A binder at this site on Pep a2 faces a mixed chemical problem: a strand edge whose backbone needs hydrogen-bond partners, an adjacent helix with nonpolar and aromatic side chains to cover, and positively charged arginines scattered around both.

Target sequence: MHQATPRYYHVTVRPAPERVGQVQRIMAAHLRYWGLERLTPSTTRGLGLLMELAVQGSPDARIEIEAWWNGQQLINAVSYETPVGAAAHELPLRCSQIAEMSDGWGSCTRRAQHLVWFALRSRIDDHEVLVAKRPAPTASEALGVPRAVLSRPGADGVPARAGAAS

Starting minibinder, 64 residues: MKIELDVEKIPKKALKLIKALIEILKEGDTAGKITSYYENKKIIIEQEDENGELVIRITVEELD

This is the structural model for those sequences.
Amino acid sequence: MHQATPRYYHVTVRPAPERVGQVQRIMAAHLRYWGLERLTPSTTRGLGLLMELAVQGSPDARIEIEAWWNGQQLINAVSYETPVGAAAHELPLRCSQIAEMSDGWGSCTRRAQHLVWFALRSRIDDHEVLVAKRPAPTASEALGVPRAVLSRPGADGVPARAGAAS
Amino acid sequence: MKIELDVEKIPKKALKLIKALIEILKEGDTAGKITSYYENKKIIIEQEDENGELVIRITVEELD
Repeated sequence: MHQATPRYYHVTVRPAPERVGQVQRIMAAHLRYWGLERLTPSTTRGLGLLMELAVQGSPDARIEIEAWWNGQQLINAVSYETPVGAAAHELPLRCSQIAEMSDGWGSCTRRAQHLVWFALRSRIDDHEVLVAKRPAPTASEALGVPRAVLSRPGADGVPARAGAAS
Repeated sequence: MKIELDVEKIPKKALKLIKALIEILKEGDTAGKITSYYENKKIIIEQEDENGELVIRITVEELD
């Protein structure tokens, strides 16, 4: 049987508090369709952490959510208005939670837009190969989602599980 | 809520996903319009409010 085709989806939403749960359910439906249901808990948790900040942006700003399955990893990206005030102080704490739950993450800011991405491997059904191989995605691999790539990432392009070397 | 689905053009394998997505969008808004169509190897689902302004757009593609 041939390898699974790489898959991509994109959601644009108007900011509103009810969009957090709605986007989580939209993503869960896509993961079921792709046969990646085992990634749903981690994916929706990561999206929730980011969306809860993203929906606090300007009412006329749009939130962009992207997901890319490359055959080995599901890469999720949320792009939204750069947080200010209390939301800006909360963002580092939420990114720490994403780092703990993900196999790679990073962020960048360009103009008034902030992007956070995180990667999740499917470790159970696909992968005697995963057990033998634990590549951390490079910043360019993580930003291979066309709409998430705006320019070179900032200093936050930290490899997955970077602390494991310590 | 008005729902327009172009079932003749949408790949049959994706109908289950599209129906699930439409149900999710219906939970969010009771007015406006949901449309779904297939174009250029992309499945597109859009929700507009009563003024015709975009609330949500979902684009799904399977890369060959």

The binder's fourth strand and the loop after it pair with the target backbone from Pro6 to Arg14. Its helix rests Leu17, Leu21 and Ile24 against the target helix, while its acidic residues form salt bridges with target arginines.

All structures and binding effects here are computed estimates, untested by experiment. Each candidate is made from, and compared with, the working design, meaning the best one so far.

## Candidate 1

Does combining I18V, I56M and D64N sacrifice binding strength?

Prediction: No, strength improves, and all three mutations enter the working design. On the pairing strand, binder Ile56 touches only target Val13, whereas the longer, flexible Met56 also reaches Val11, Gln22 and Ile26. Binder Leu63 gains contact with target Arg7. Neither Val18 in the binder's helix nor Asn64 at its end holds a steady contact, so methionine bridging the target's strand and helix is the likeliest cause, though it is not isolated here.

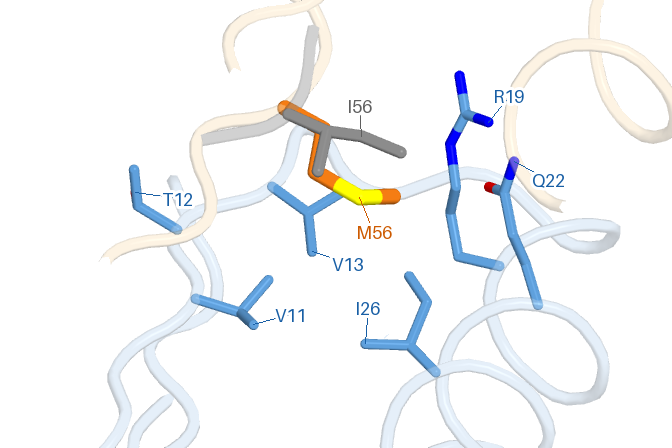
I56M, with the old side chain in gray, the new in orange, and target residues including Val11, Val13, Gln22 and Ile26 in blue. Throughout, dashed lines are the polar contacts of just the one model drawn; the description keeps to bonds found in a majority of the models.

## Candidate 2

Could K13E, V55E and M56Y cost the binder some of its grip?

Prediction: Yes, the grip loosens drastically, and no reliable bound arrangement emerges. In the working design, helix residue Lys13 grazes target Tyr33, Val55 pairs with the backbone of target Arg14, and Met56 lies between the target's strand and helix. A rigid tyrosine ring may not fit there, but either new glutamate could share the blame.

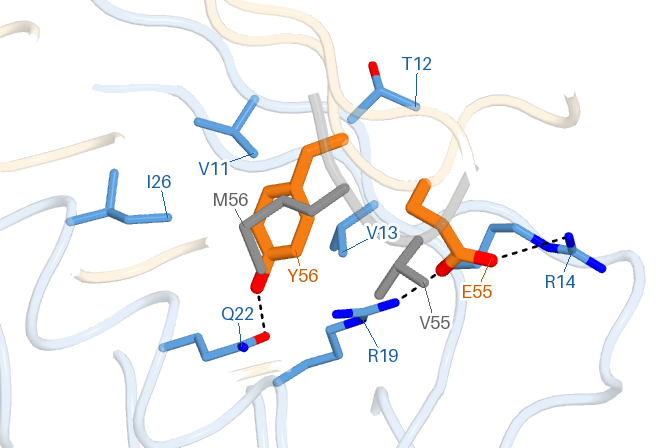
M56Y and V55E with target Val11, Val13, Arg14, Gln22 and Ile26.

## Candidate 3

Is a binder with K13L, E27Y, E61M and E62F something I'd regret ordering?

Prediction: Probably; binding gets worse. On the binder's strand, Met61 keeps the backbone pairing with target Tyr8 but loses Glu61's packing against it. Phe62 trades a hydrogen bond to target Tyr33 for packing against Tyr33 and Arg7. In the binder's helix, Leu13 gains a backbone hydrogen bond to Tyr33, and Tyr27 loses a faint contact with target Arg25. Removing three negative charges at an arginine-rich site may outweigh the gains.

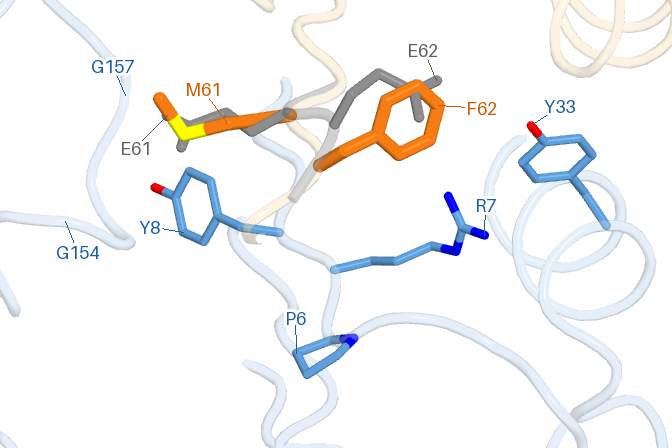
E61M and E62F with target Pro6, Arg7, Tyr8 and Tyr33, the old binder overlaid on the new pose.

## Candidate 4

Does R57Y sacrifice binding strength?

Prediction: Yes, strength is sacrificed. Tyrosine keeps this strand position's backbone pairing with target Thr12, but contacts slip elsewhere: binder Leu54 loses its hydrogen bond to target Arg62, and binder Met56 and Leu63 leave target Val11 and Arg7, respectively. The ring may subtly change how the strand sits.

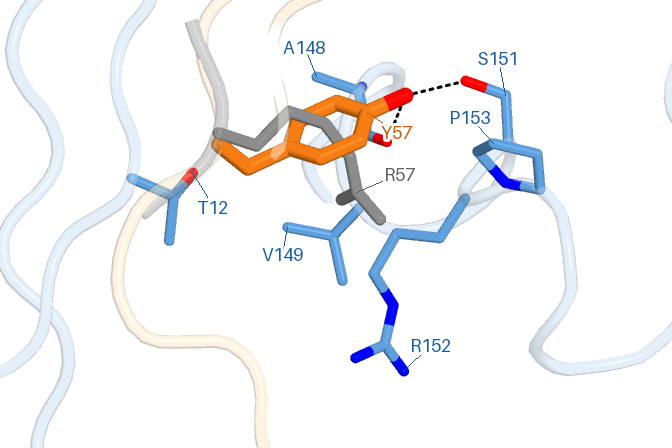
R57Y with target Thr12, Val149 and Arg152, the old binder overlaid on the new pose.

## Candidate 5

Could D29A cost the binder some of its hold on the target?

Prediction: No, the hold stays about as before, and the working design keeps Asp29. Alanine removes this loop residue's salt bridge with target Arg19, and binder Leu63 loses touch with target Arg7. Neither contact seems essential; salt bridges often contribute little where water competes for the charges.

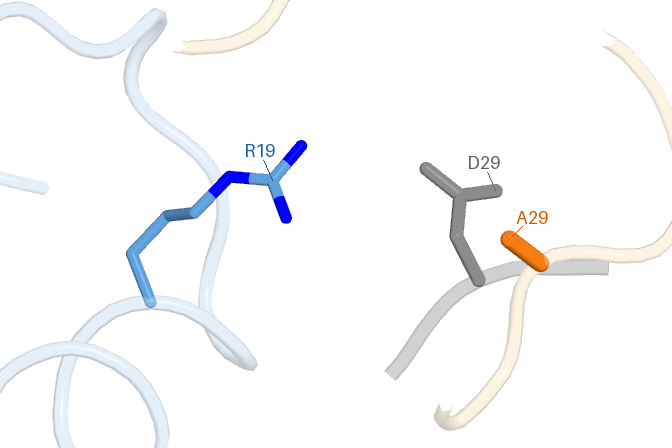
D29A with target Arg19.

## Candidate 6

Would I regret ordering L25T, binding-wise?

Prediction: Probably; binding weakens. Leu25 in the binder's helix only brushes target Gln22 and Ile26, and threonine adds a backbone hydrogen bond with Gln22, so the contacts do not explain the loss. A small, polar, beta-branched residue may support the helix less well than leucine.

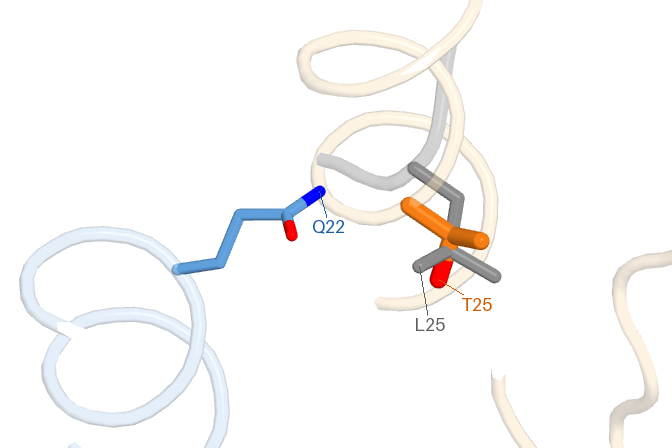
L25T with target Gln22, the old binder overlaid on the new pose.

## Candidate 7

Do K13A, L54E, V55Y and L63V together give up binding strength?

Prediction: Yes, strength falls. In the binder's loops, Glu54 loses Leu54's backbone hydrogen bonds to target Arg14 and Arg62, and Val63 meets target Thr5 instead of Arg7. Binder Tyr55 stays paired with Arg14 and leans on target Arg14 and Arg19, but drops its bond to Arg62; binder Ala13 still skims target Tyr33. Binder Asp49 and Met56 also lose target Arg14 and Val11, respectively. The thinner network around Arg14 is a plausible cause.

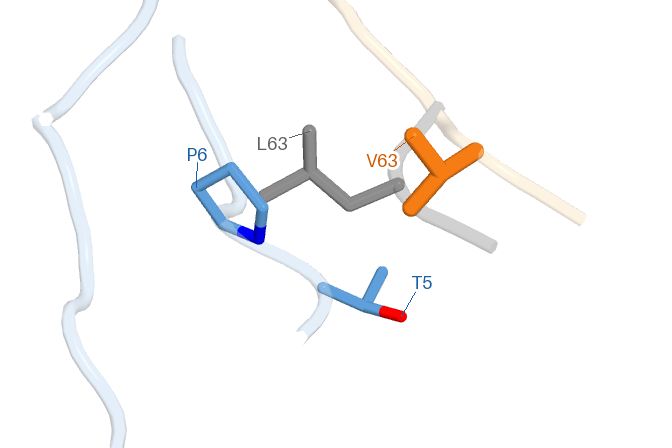
L63V with target Thr5 and Pro6, the old binder overlaid on the new pose.

## Candidate 8

Could N64F loosen the binder's grip?

Prediction: No, the grip is essentially unchanged, and the mutation is not kept. Neither side chain at the binder's last position engages the target steadily, so the ring apparently finds nothing to settle against. Binder Leu63 again parts from target Arg7 at no evident cost.

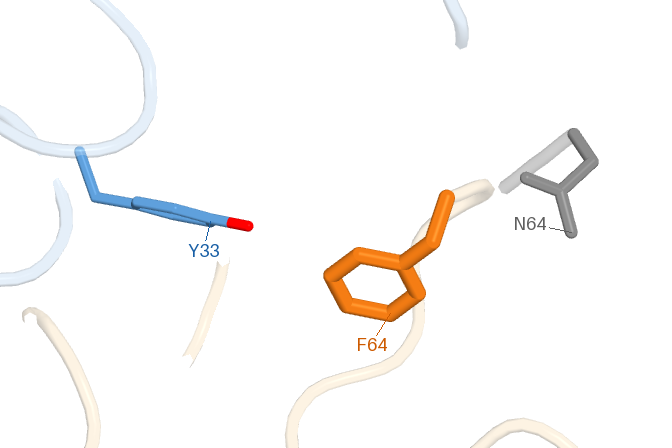
N64F with target Tyr33, the old binder overlaid on the new pose.

## Candidate 9

Is M56N a mutation I'd regret ordering?

Prediction: Very likely; binding gets much worse. Binder Asn56 still touches target Val13 but gives up Val11, Gln22 and Ile26. This single mutation suggests that a short, polar amide can neither span nor suit the largely nonpolar space that methionine fills.

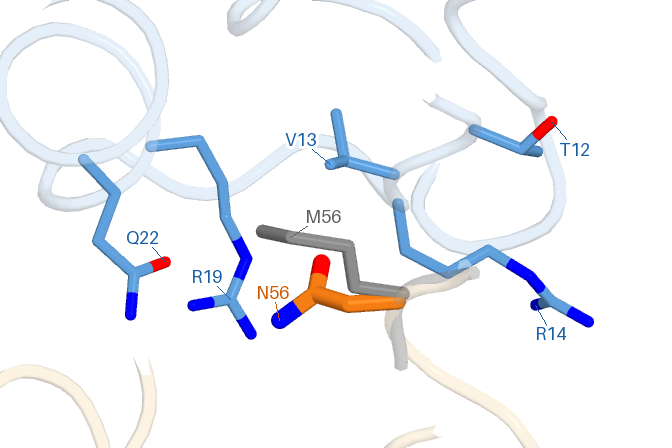
M56N with target Val13, Arg19 and Gln22, the old binder overlaid on the new pose.

## Candidate 10

Does L17I come at the expense of binding strength?

Prediction: Yes, strength declines. From the binder's helix, Leu17 covers target Ala29, His30 and Tyr33, while Ile17 misses His30. The contact between binder Leu63 and target Arg7 also goes. Isoleucine is just as large but branches closer to the backbone, so shape seems to matter here.

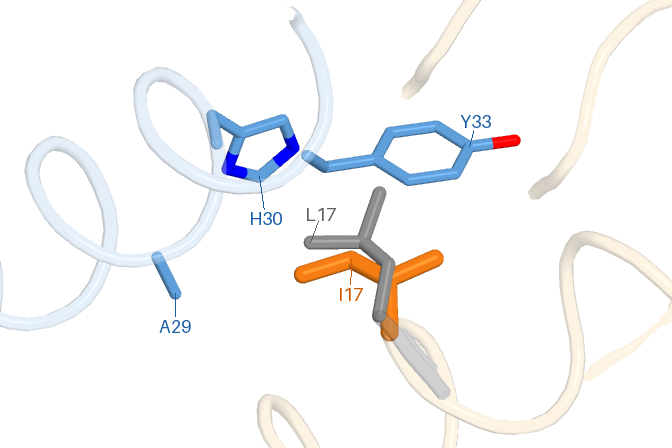
L17I with target Ala29, His30 and Tyr33.

## Candidate 11

Could V60E cost the binder some of its grip?

Prediction: No, the grip tightens greatly, and V60E joins the working design. Val60, on the pairing strand, touches only target His30. Glu60 keeps that contact, extends along target Tyr9, Tyr33 and Trp34, forms a salt bridge with Arg7 and accepts a hydrogen bond from Trp34. This aromatic pocket probably suits glutamate because it offers both a surface for its carbon chain and partners for its carboxylate. Binder Ile24 also gains packing with target Gln22, and binder Glu62 settles against target Thr5 with a hydrogen bond.

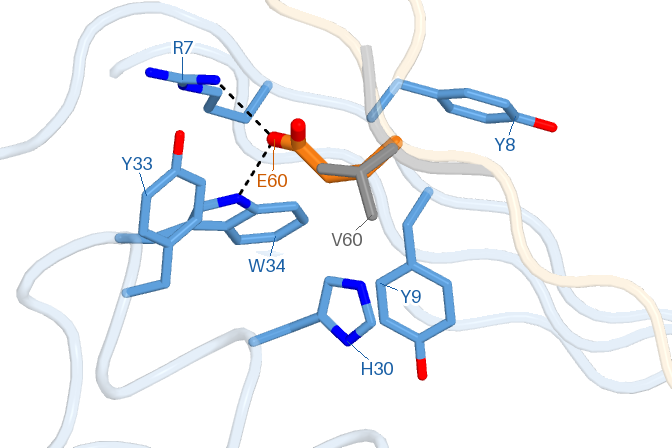
V60E with target Arg7, Tyr9, His30, Tyr33 and Trp34, the old binder overlaid on the new pose.

## Candidate 12

Would I regret ordering E27K, L54K, R57E and E62D together?

Prediction: Very likely; binding is far worse, with no dependable placement on the target. In the working design, Glu27 forms a salt bridge with target Arg25, and Leu54 hydrogen-bonds to target Arg14 and Arg62, so lysines there may be repelled. Binder Asp62 may fall short of target Thr5 and Arg7, which Glu62 reaches, and R57E reverses a charge opposite target Thr12. These effects cannot be separated.

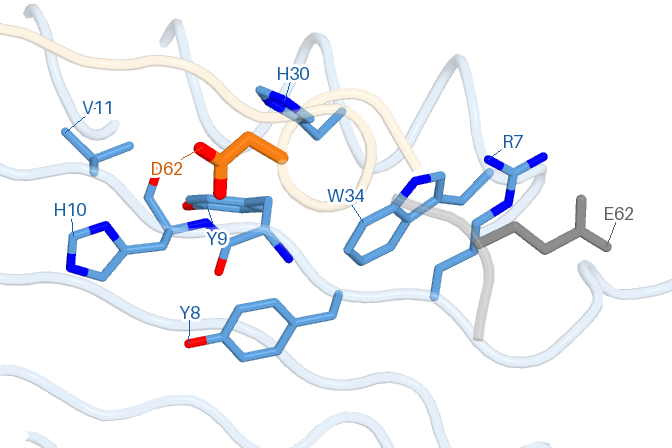
E62D with target Arg7, Tyr8 and Tyr9, the candidate overlaid on the working design's pose.

## Candidate 13

Does R57Y sacrifice binding strength with Glu60 now in the binder?

Prediction: Yes, a great deal is lost. Binder Arg57 pairs with the backbone of target Thr12, but Tyr57 pairs with His10 and lies against Tyr8 and His10. The binder shifts, losing its Ile24 contacts with target Gln22 and moving its Asp49 salt bridge from target Arg14 to Arg19. Both tests of this mutation suggest that tyrosine unsettles the strand's alignment.

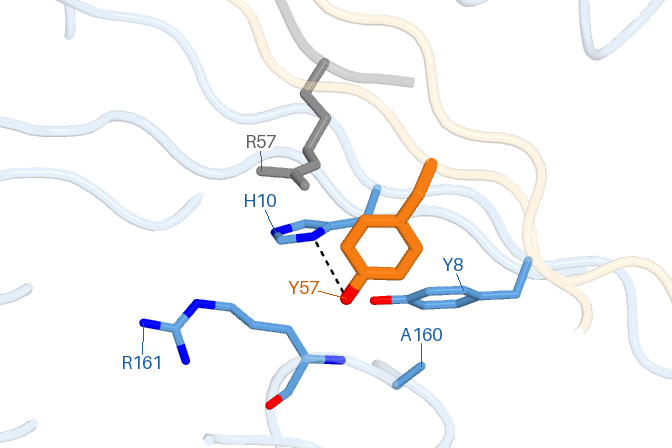
R57Y with target Tyr8 and His10, the old binder overlaid on the new pose.

## Candidate 14

Could I43P, L54Q, V55Y and T59L weaken the binder's hold?

Prediction: Yes, the hold weakens severely, and the bound position becomes uncertain. Beforehand, binder Leu54, Val55 and Thr59 supply backbone hydrogen bonds to target Arg62, Arg14 and His10, while binder Ile43 just grazes target Tyr33. Proline lacks a backbone NH and could disrupt the binder's third strand, although the other mutations may contribute.

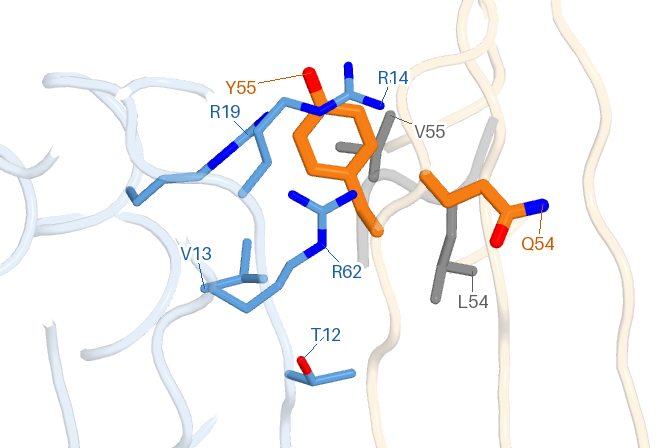
L54Q and V55Y with target Arg14, Arg19 and Arg62.

## Candidate 15

Is the combination of V55S, E61R and L63I one I'd regret ordering?

Prediction: Very likely; binding deteriorates sharply. The binder sits differently, and its positions 55, 61 and 63 lose their backbone pairing with target Arg14, Tyr8 and Pro6, respectively. Leu63 nestles among target Pro6, Arg7, Tyr8 and Trp68, whereas Ile63 hardly reaches Pro6. Added positive charge or altered shape may dislodge the strand, but no single cause is isolated.

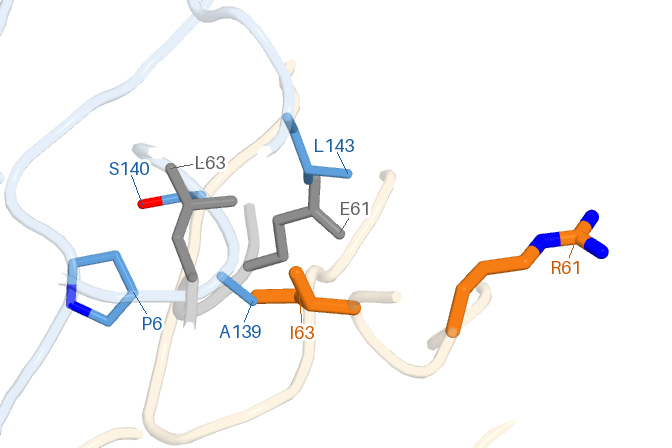
L63I and E61R with target Pro6, Ala139, Ser140 and Leu143, the old binder overlaid on the new pose.

## Candidate 16

Do I22V, Y38F, I43T and Q47Y sacrifice binding strength?

Prediction: No, strength improves, and all four are kept. Binder positions 22, in the helix, and 38, in the second strand, have no steady target contact before or after. In the third strand, Thr43 loses a faint contact with target Tyr33, and Tyr47 gains one with target Arg19. Binder Val55 recovers a backbone hydrogen bond to target Arg62. These small changes explain little; the benefit may come through the binder's own fold.

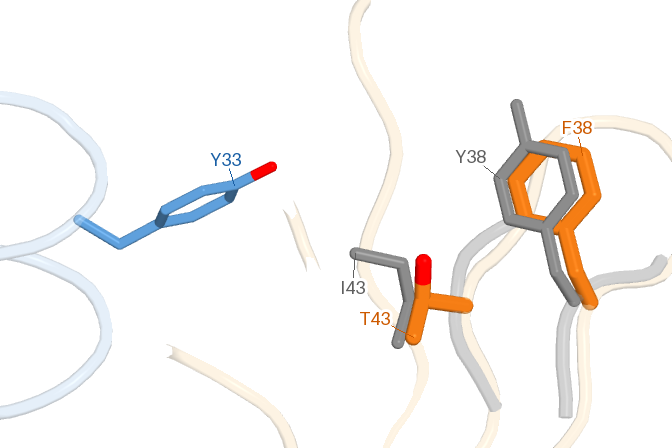
I43T and Y38F with target Tyr33.

## The resulting design

Candidate 16 is the best overall and is predicted to bind far better than the starting design. It carries I18V, I22V, Y38F, I43T, Q47Y, I56M, V60E and D64N.

Final sequence: MKIELDVEKIPKKALKLVKALVEILKEGDTAGKITSYFENKKTIIEYEDENGELVMRITEEELN

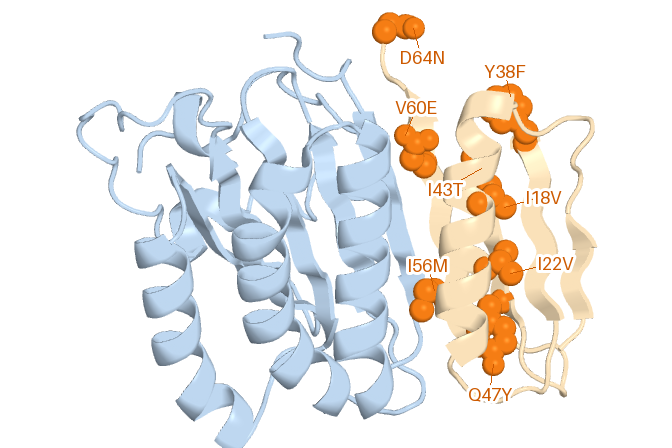
The whole final complex, with the target pale blue, the binder pale orange, and side chains that differ from the start as orange spheres.

## What does this target want from a binder?

The predictions favor a binder strand whose positions 55, 57, 59, 61 and 63 pair with target Arg14, Thr12, His10, Tyr8 and Pro6. Two side chains stand out along it. Position 56 is best served by a long, flexible, nonpolar methionine reaching target Val11, Val13 and Ile26, and position 60 by a glutamate meeting target Arg7 and Trp34.

In the binder's helix, the models favor leucine at 17 and 25, while Leu21, Ile24 and strand residue Ile58 cover target Ile26. Acidic binder residues 27, 49 and 53 complement target Arg25 and Arg14, although the salt bridge from Asp29 appears dispensable.

The predictions argue against a short polar residue at 56, tyrosine at 57, isoleucine at 17 and threonine at 25. Less certainly, since the evidence comes from combined mutations, they also discourage a bulky ring at 56, proline within a strand, and replacing acidic residues near the target's arginines with positive ones.